The binder, an antibody Fv, covered a patch of strands and adjoining loops on a bacterial DUF3224 domain-containing protein. The strands presented aromatic side chains among acidic and polar ones, and one loop offered a run of histidine, glycine, glutamine and proline.

Target sequence: MSTSATGQFDTISWDEHPFGEANGGSKLARATVTNVFRGDIEGRGTLEYLMVYHDDESATFIGLEQVVGRLADREGSFVLQHSGTYRDSVATGTWTVVPGSGTGDLSGLTGEGSFEARHGQPATYTLRLTLD

Starting design: VH: DVQLQESGPSLVKPSQTLSLTCSVTGDPVTSYDLSWIRKFPGNRLEYMGYVKGLYLRKYNPSLKSRISITRDTSKNQYYLDLNSVTTEDTATYYCANEYFDYWGQGTLVTVSA VL: DIVLTQSPATLSVTPGNSVSLSCRASQSVEDLLHWYQQKSHESPRLLIKYASERNSGIPSRFSGSGSGTDFTLSINSVETEDFGMYFCQQVYEDPFTFGGGTKLEIK

Modelled complex:
């Protein structure tokens, strides 16, 4: 069964720490982030990001986010793999549901999607999901 | 319950630098973006800018290169520096979180000789 | 910069009556507009976010409507604690500008 999920999320905490400096002066950081999801997904995400800050005021990030909550009437958890960039005050990223990560009524969940986040606004997301 | 509180001098002389601190407390303690806003006499509000994460900043162009917003992650504090102030910088200064649902109490800064 | 024009500048009302406050943007801000209450010597209090979503803890007598350029804050059955300044703010593009405010006062 395939379905589409759309909605928003807000970041409620962001605990960021440097861990290195790359060639050319780029900075490396990691962050523990908590998100609250609304819309077709209702729940809470705990996210670990690894980030590279470039000297042109942009950033590249990857991460894993465990989302606990509900997709429509299905309760459980799943893990999103993040990959994205921050540029010109906009974060954009792609998501993949990590195969095998679903629990409860979300067991067997797979999918791909994206999000966009601008300062001062909730982030928006779209996922295409399949439940075997 | 997140709480924000501004602190710093209430009187600054023209041409000096205005420096304020926003302290963030409560549970959870951290905020991703923190904004500074000021309210002039006569009820005009001006968005000054924000800090995002460790290294990203965005400032209102009206403040040009006079403004600097920084943070100290070890103290959970955010800082506003406004250089070369004039009497026109007299205002109540606020910090607020990214979604503007938490504001500090505000601190009045008077710029006077 | 996006200009927000609030009207009226002052609104006198008897407690128990209902009022509507207007905020108009110089260009579309979609639904990315907030409403605040600010009483004397207090910080702004977020009432309505994103044009129509009531913030946590805000009484149901407050509601917001509109999109694009025209926005309305409605207060049903005004209470004495509601008197003060009301501001709108757009969060569509930097810098996040505010309206000039509407003063709500007792008639």
């Amino acid at each position: 069964m395939s379905t589409s999920a759309t909605g928003q999320f807000d970041t409620i905490s962001w605990d960021e720490h440097p861990f290195g400096e790359a060639n050319g002066g780029s900075k490396l950081a990691r962050a523990t982030v908590t998100n609250v999801f609304r819309g077709d997904i209702e729940g809470r995400g705990t996210l670990e990001y690894l980030m590279v800050y470039h000297d042109d005021e942009s950033a590249t990030f990857i991460g894993l986010e465990q989302v606990v909550g509900r997709l429509a009437d299905r309760e459980g958890s799943f893990v999103l793999q993040h990959s994205g960039t921050y540029r010109d005050s906009v974060a954009t990223g792609t998501w993949t549901v990590v195969p095998g990560s679903g629990t409860g009524d979300l067991s067997g969940l797979t999918g791909e999607g994206s999000f966009e986040a601008r300062h001062g606004q909730p982030a928006t997301y779209t996922l295409r999901l399949t439940l075997d | 319950d997140v709480q924000l509180q501004e602190s710093g001098p209430s009187l600054v002389k023209p041409s000096q630098t205005l420096s304020l601190t926003c302290s963030v407390t409560g549970d959870p303690v951290t905020s991703y973006d923190l904004s500074w806003i000021r309210k002039f006499p006569g009820n005009r509000l001006e968005y000054m800018g924000y800090v995002k994460g460790l290294y990203l900043r965005k400032y209102n162009p009206s403040l040009k290169s006079r403004i600097s917003i920084t943070r100290d992650t070890s103290k959970n504090q955010y800082y506003l520096d406004l250089n070369s102030v004039t009497t026109e910088d007299t205002a109540t200064y606020y910090c607020a979180n990214e979604y503007f649902d938490y504001w500090g109490q505000g601190t009045l800064v008077t710029v006077s000789a | 910069d996006i200009v927000l024009t609030q009207s009226p500048a002052t609104l006198s009302v008897t407690p128990g009556n209902s009022v509507s406050l207007s905020c108009r943007a110089s260009q579309s801000v979609e639904d990315l507009l907030h409403w605040y209450q600010q009483k004397s010597h207090e910080s702004p209090r977020l009432l309505i976010k994103y044009a129509s979503e009531r913030n946590s803890g805000i009484p149901s007598r407050f509601s917001g409507s509109g999109s694009g350029t025209d926005f309305t804050l409605s207060i049903n059955s005004v209470e004495t604690e509601d008197f003060g300044m009301y501001f709108c703010q757009q969060v569509y593009e930097d810098p996040f500008t505010f309206g000039g405010g509407t003063k709500l006062e007792i008639k």

All structures and effects came from comparing computed models of the complex, and none was measured. Numbering ran sequentially along each chain, without an antibody scheme. Binder residues carry the label VH or VL, and all others belong to the target.

## Candidate 1

Isoleucine in place of VH Asp33, lysine in place of VH Gly53 and isoleucine in place of VH Tyr55 made predicted binding weaker. VH Asp33, in CDR-H1, had hydrogen-bonded to target His119, which the nonpolar isoleucine only grazed. In CDR-H2, VH Lys53 lay against Trp14, while VH Ile55 kept the contacts with Lys27 and Tyr53 and added Asp56. VH Tyr99 lost its hold on Asp10 and the Thr11 backbone. Lost hydrogen bonds may have outweighed the gains, and the start remained the working design.

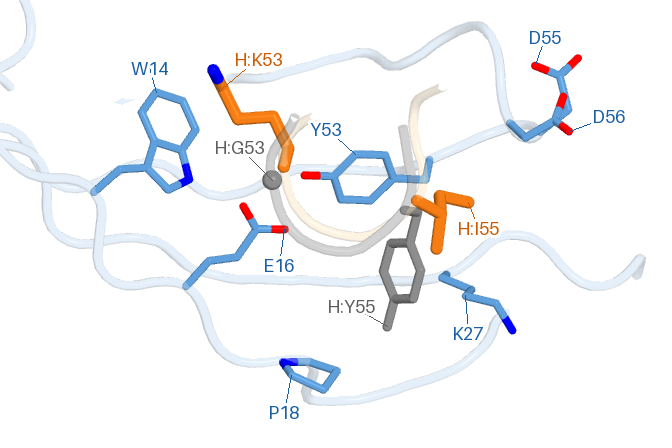
Isoleucine in place of VH Tyr55 and lysine in place of VH Gly53 near target Trp14, Lys27 and Tyr53, with old side chains gray, new ones orange and target residues blue. Throughout, dashed lines are the polar contacts of just the one model drawn; some don't hold up in repeat predictions, and the text doesn't count them.

## Candidate 2

Glutamate in place of VL Tyr50 was predicted to be severely damaging. This CDR-L2 ring had rested on target Pro122, whereas glutamate found no lasting partner. The binder shifted, losing hydrogen bonds to Thr11 and Gln121. A negative charge, costly to strip of water, may have been poorly suited to a site beside proline.

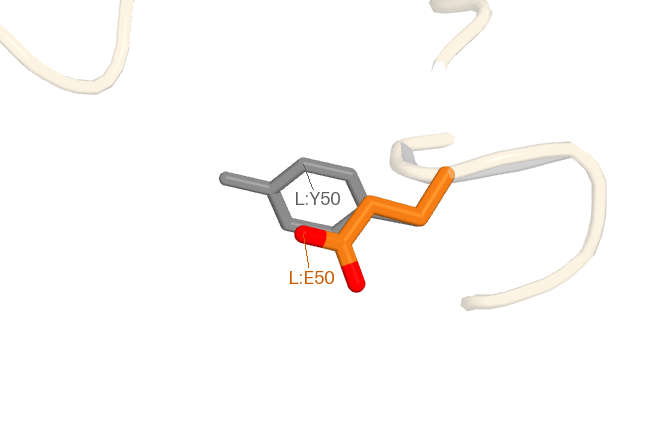
Glutamate in place of VL Tyr50, with the old binder laid onto the new pose and no target residue near enough to draw.

## Candidate 3

With isoleucine in place of VH Tyr55, valine in place of VL Leu32 and glutamine in place of VL Val91, predicted binding was much weaker. VH Tyr55 had covered target Lys27 and Tyr53, while the VL residues, in CDR-L1 and CDR-L3, had met Gln121 through packing and a backbone hydrogen bond, respectively. The candidate could not be placed reliably, leaving no new contacts to interpret.

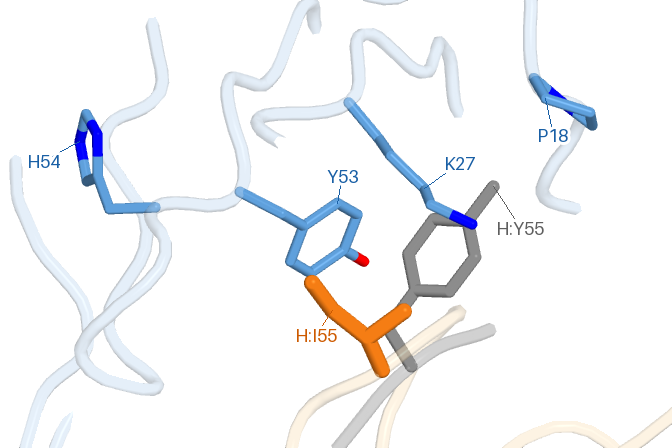
Isoleucine in place of VH Tyr55, with target Pro18, Lys27 and Tyr53.

## Candidate 4

Proline in place of both VH Leu54 and VL Leu32, with glutamine in place of VL Tyr50, was predicted to be damaging. In CDR-H2, VH Pro54 still met target Glu16 and Pro18 but lost His17 and the backbone hydrogen bond to Glu16, consistent with proline's lack of an amide hydrogen. VL Pro32 stayed against Gln121, and VL Gln50 bonded to that residue instead of covering Pro122. Framework VH Tyr47 also lost its bond to His119. No single substitution could be blamed.

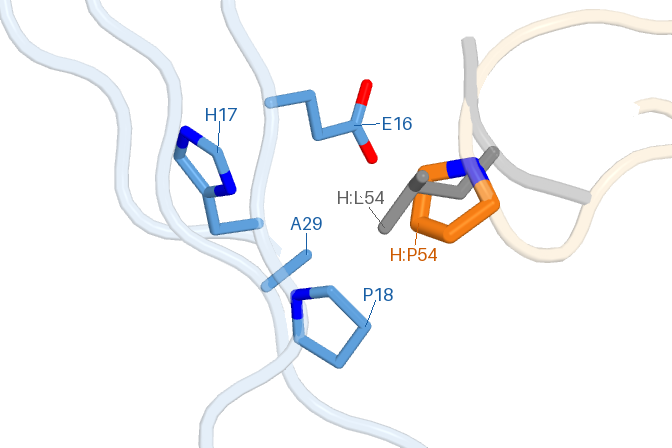
Proline in place of VH Leu54, with target Glu16, His17 and Pro18.

## Candidate 5

Aspartate in place of VH Gly53 was predicted to be tolerated. The added side chain lay against target Trp14 and Tyr53 but brought a negative charge close to Glu16, and VH Asp33 let go of His119. Gains and costs may have cancelled, and glycine was kept.

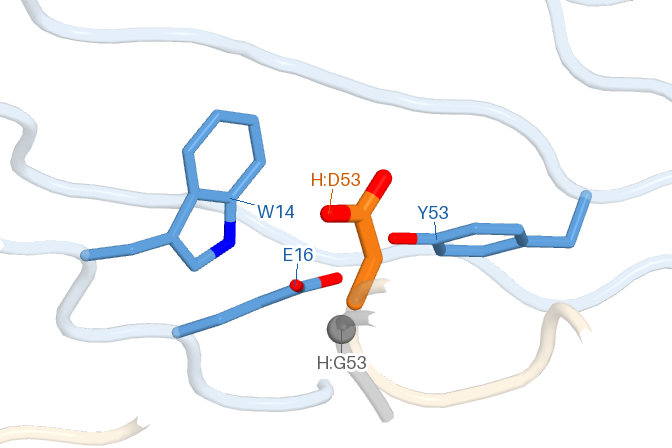
Aspartate in place of VH Gly53, with target Trp14, Glu16 and Tyr53.

## Candidate 6

Phenylalanine in place of VL Leu32 made predicted binding stronger and entered the working design. Both side chains lay against target Gln121, but a flat ring plausibly offered its amide a broader surface. Elsewhere, VH Glu98 gained a hydrogen bond to the Gly120 backbone, while VH Asp33 lost contact with His119.

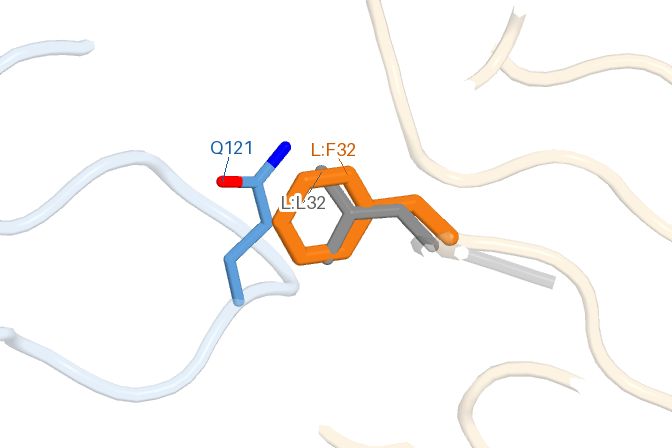
Phenylalanine in place of VL Leu32, with target Gln121.

## Candidate 7

Aspartate in place of VH Ser31, serine in place of VH Asp33 and phenylalanine in place of VH Lys52 were together predicted to be advantageous, and all were carried forward. In CDR-H2, the lysine had leaned on target Tyr86, whereas phenylalanine met Trp14, as did VH Tyr32. In CDR-H1, VH Asp31 gave up serine's bond to the Trp14 backbone, and VH Ser33 brushed His119 where the aspartate had been idle. Aromatic packing around the tryptophan was a plausible source of the gain, though no candidate isolated it.

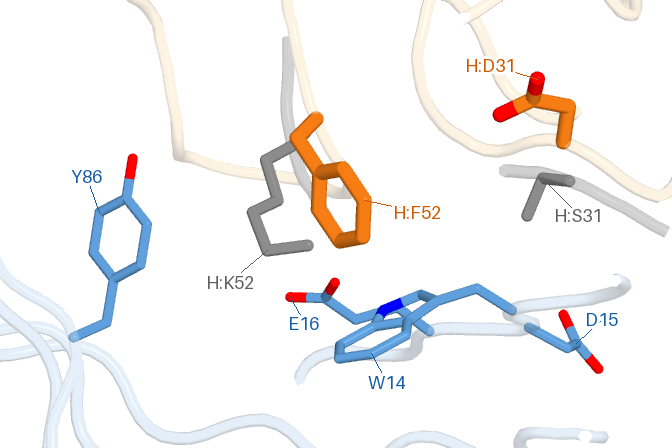
Phenylalanine in place of VH Lys52 and aspartate in place of VH Ser31, with target Trp14, Asp15 and Tyr86.

## Candidate 8

Valine in place of VH Leu54, histidine in place of VH Lys58 and tyrosine in place of VL Phe96 left predicted binding about the same. The shorter valine kept the backbone bond to target Glu16 but missed His17. VH His58 bonded to Ser89, which the lysine had only skimmed, and VL Tyr96, in CDR-L3, traded contact with Gly120 for a bond to the His119 backbone. Other binder residues lost their bonds to Ser89 and His119, suggesting an even exchange. The working design was unchanged.

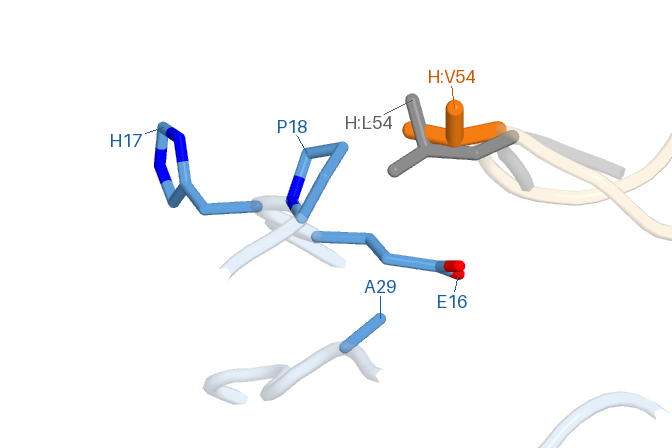
Valine in place of VH Leu54, with target Glu16, His17 and Pro18.

## Candidate 9

Histidine in place of VL Tyr92 was predicted to be tolerated but was not adopted. This CDR-L3 position bonded to target Gln121 through its backbone both before and after, which probably explained why exchanging the rings mattered little.

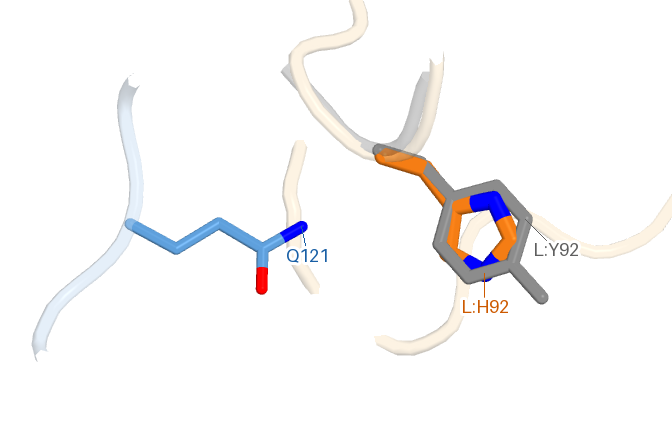
Histidine in place of VL Tyr92, with target Gln121.

## Candidate 10

With arginine in place of VH Thr30, lysine in place of VH Tyr99 and histidine in place of VL Tyr92, predicted binding was essentially unchanged. The CDR-H1 arginine lost threonine's contact with target Ser13 and scarcely reached Ile12. In CDR-H3, lysine bonded to the Thr11 backbone, where tyrosine had made only glancing contact. VL His92 preserved the bond to Gln121, while VH Tyr47 lost its bond to His119. None of the substitutions was kept.

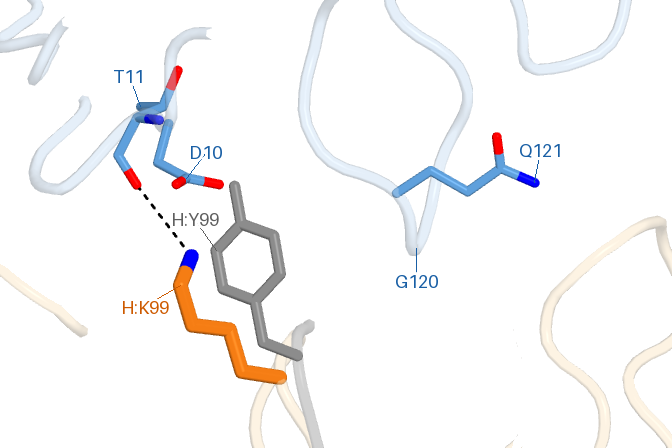
Lysine in place of VH Tyr99, with target Asp10, Thr11, Gly120 and Gln121.

## Candidate 11

Leucine in place of both VH Tyr50 and VH Phe52, with aspartate in place of VL Phe32, made predicted binding far weaker. VH Tyr50, in CDR-H2, had bonded to target Tyr86 and Ser89 and lain against His119, while the phenylalanines had covered Trp14 and Gln121. No dependable arrangement of the complex emerged. Removing these rings together probably took away too much support, but their separate roles were unresolved.

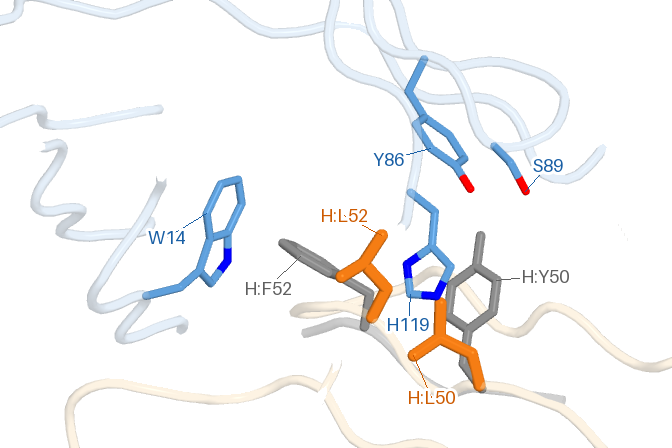
Leucine in place of VH Tyr50 and VH Phe52, laid onto the earlier design's pose, with target Trp14, Tyr86, Ser89 and His119.

## Candidate 12

Arginine in place of VH Val29, tyrosine in place of VH Glu98 and alanine in place of VL Tyr50 were predicted to be advantageous as a set, which became the working design. Where valine had made no lasting contact, VH Arg29 in CDR-H1 paired its backbone with that of target Trp14 and lay against the acidic Asp15. In CDR-H3, VH Tyr98 kept glutamate's contact with His119, extended over Gly120 and bonded to its backbone. VH Tyr99 also engaged Thr11 and Gln121.

VL Ala50 gave up Pro122 and a bond to Gly120, and the CDR-L3 backbone lost its bonds to Gln121. The VH gains apparently compensated, so the VL Tyr50 ring was dispensable in this setting.

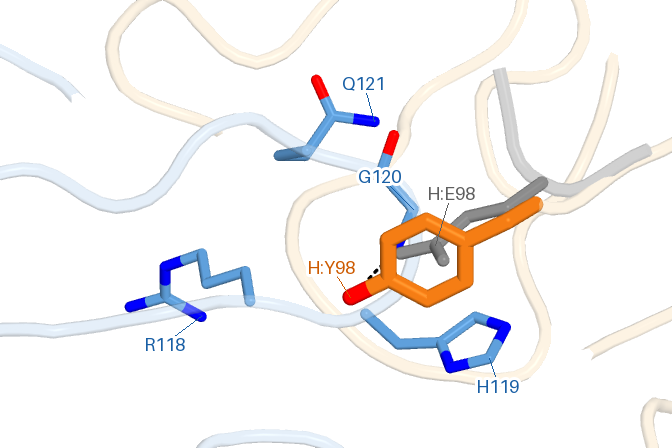
Tyrosine in place of VH Glu98, with target Arg118, His119, Gly120 and Gln121.

## Candidate 13

Leucine in place of VH Arg29, histidine in place of VH Tyr50 and asparagine in place of VH Tyr98 were predicted to be highly damaging. The binder sat differently on the target. VH Leu29 left Trp14 and Asp15, VH His50 left Tyr86, Ser89 and His119, and VH Asn98 moved from His119 and Gly120 to Ser13 and Trp14. The smaller side chains, taken together, seemed unable to hold the earlier orientation.

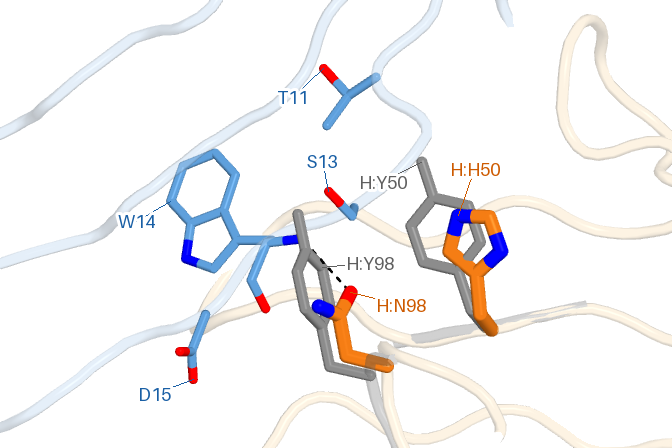
Asparagine in place of VH Tyr98 and histidine in place of VH Tyr50, with the old binder laid onto the new pose near target Thr11, Ser13 and Trp14.

## Candidate 14

With leucine in place of VH Tyr32, asparagine in place of VH Leu54 and phenylalanine in place of VH Tyr99, predicted binding was weaker. Both tyrosines had bonded to the target Thr11 backbone, and neither replacement did, plausibly for want of a hydroxyl. VH Leu32 preserved the packing along the strand, but VH Phe99 retained only Gly120. VH Asn54 made a backbone bond to Glu16 while losing His17, and VH Arg29 released Trp14 and Asp15. A looser grip on this strand was the likely cost.

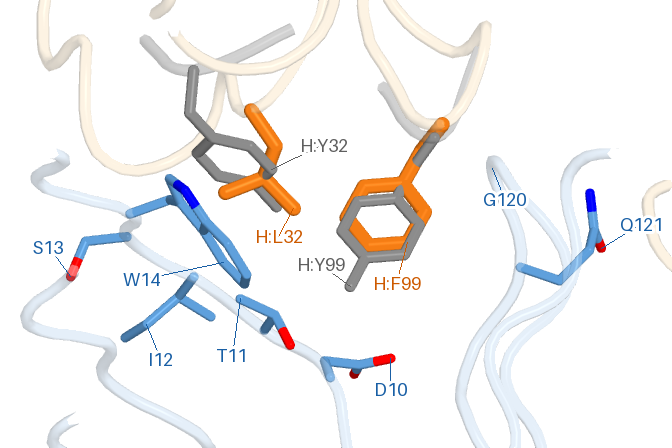
Phenylalanine in place of VH Tyr99 and leucine in place of VH Tyr32, with target Thr11, Ser13, Trp14 and Gly120.

## The resulting design

Candidate 12 was the best overall, with predicted binding far stronger than at the start and a confidently modelled interface. It had accumulated VH Arg29, VH Asp31, VH Ser33, VH Phe52, VH Tyr98, VL Phe32 and VL Ala50.

Final design: VH: DVQLQESGPSLVKPSQTLSLTCSVTGDPRTDYSLSWIRKFPGNRLEYMGYVFGLYLRKYNPSLKSRISITRDTSKNQYYLDLNSVTTEDTATYYCANYYFDYWGQGTLVTVSA VL: DIVLTQSPATLSVTPGNSVSLSCRASQSVEDFLHWYQQKSHESPRLLIKAASERNSGIPSRFSGSGSGTDFTLSINSVETEDFGMYFCQQVYEDPFTFGGGTKLEIK

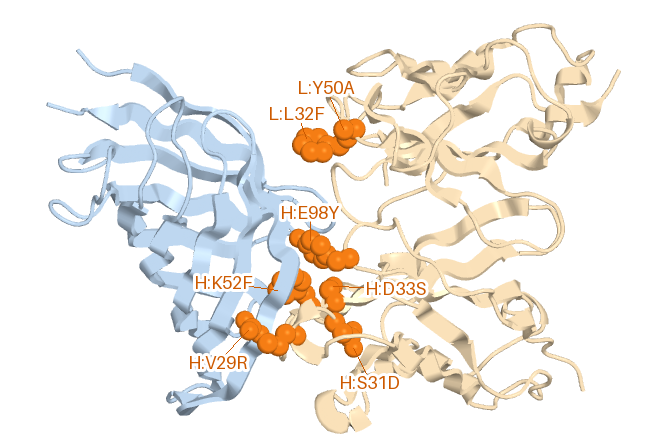
The whole final complex, with the target pale blue, the binder pale orange and side chains that differ from the start as orange spheres.

The predictions favored aromatic side chains around target Trp14 and the stretch from Arg118 to Pro122. VH Phe52 bridged Trp14 and His119, VH Tyr98 and VL Phe96 also met His119, and VL Phe32 covered Arg118 and Gln121. Only the benefit of VL Phe32 was shown in isolation. Tyrosine appeared to suit sites that offered a hydrogen bond as well: VH Tyr32 and VH Tyr99 at the Thr11 backbone, and VH Tyr50 at Tyr86 and Ser89. Around this core, the favored design set VH Arg29 and VH Lys58 against the acidic Asp15 and Asp88, and spread the largely hydrophobic VH Leu54, VH Tyr55 and VH Leu56 over Pro18, Tyr53 and their neighbours.

The predictions allowed some freedom where a backbone bond survived, as with VL His92 or, in combination, VH Val54. They disfavored glutamate in place of VL Tyr50, along with combinations that put prolines into contact loops, replaced VH Tyr55 with isoleucine, removed the hydroxyls facing Thr11, or replaced several central rings with smaller side chains at once.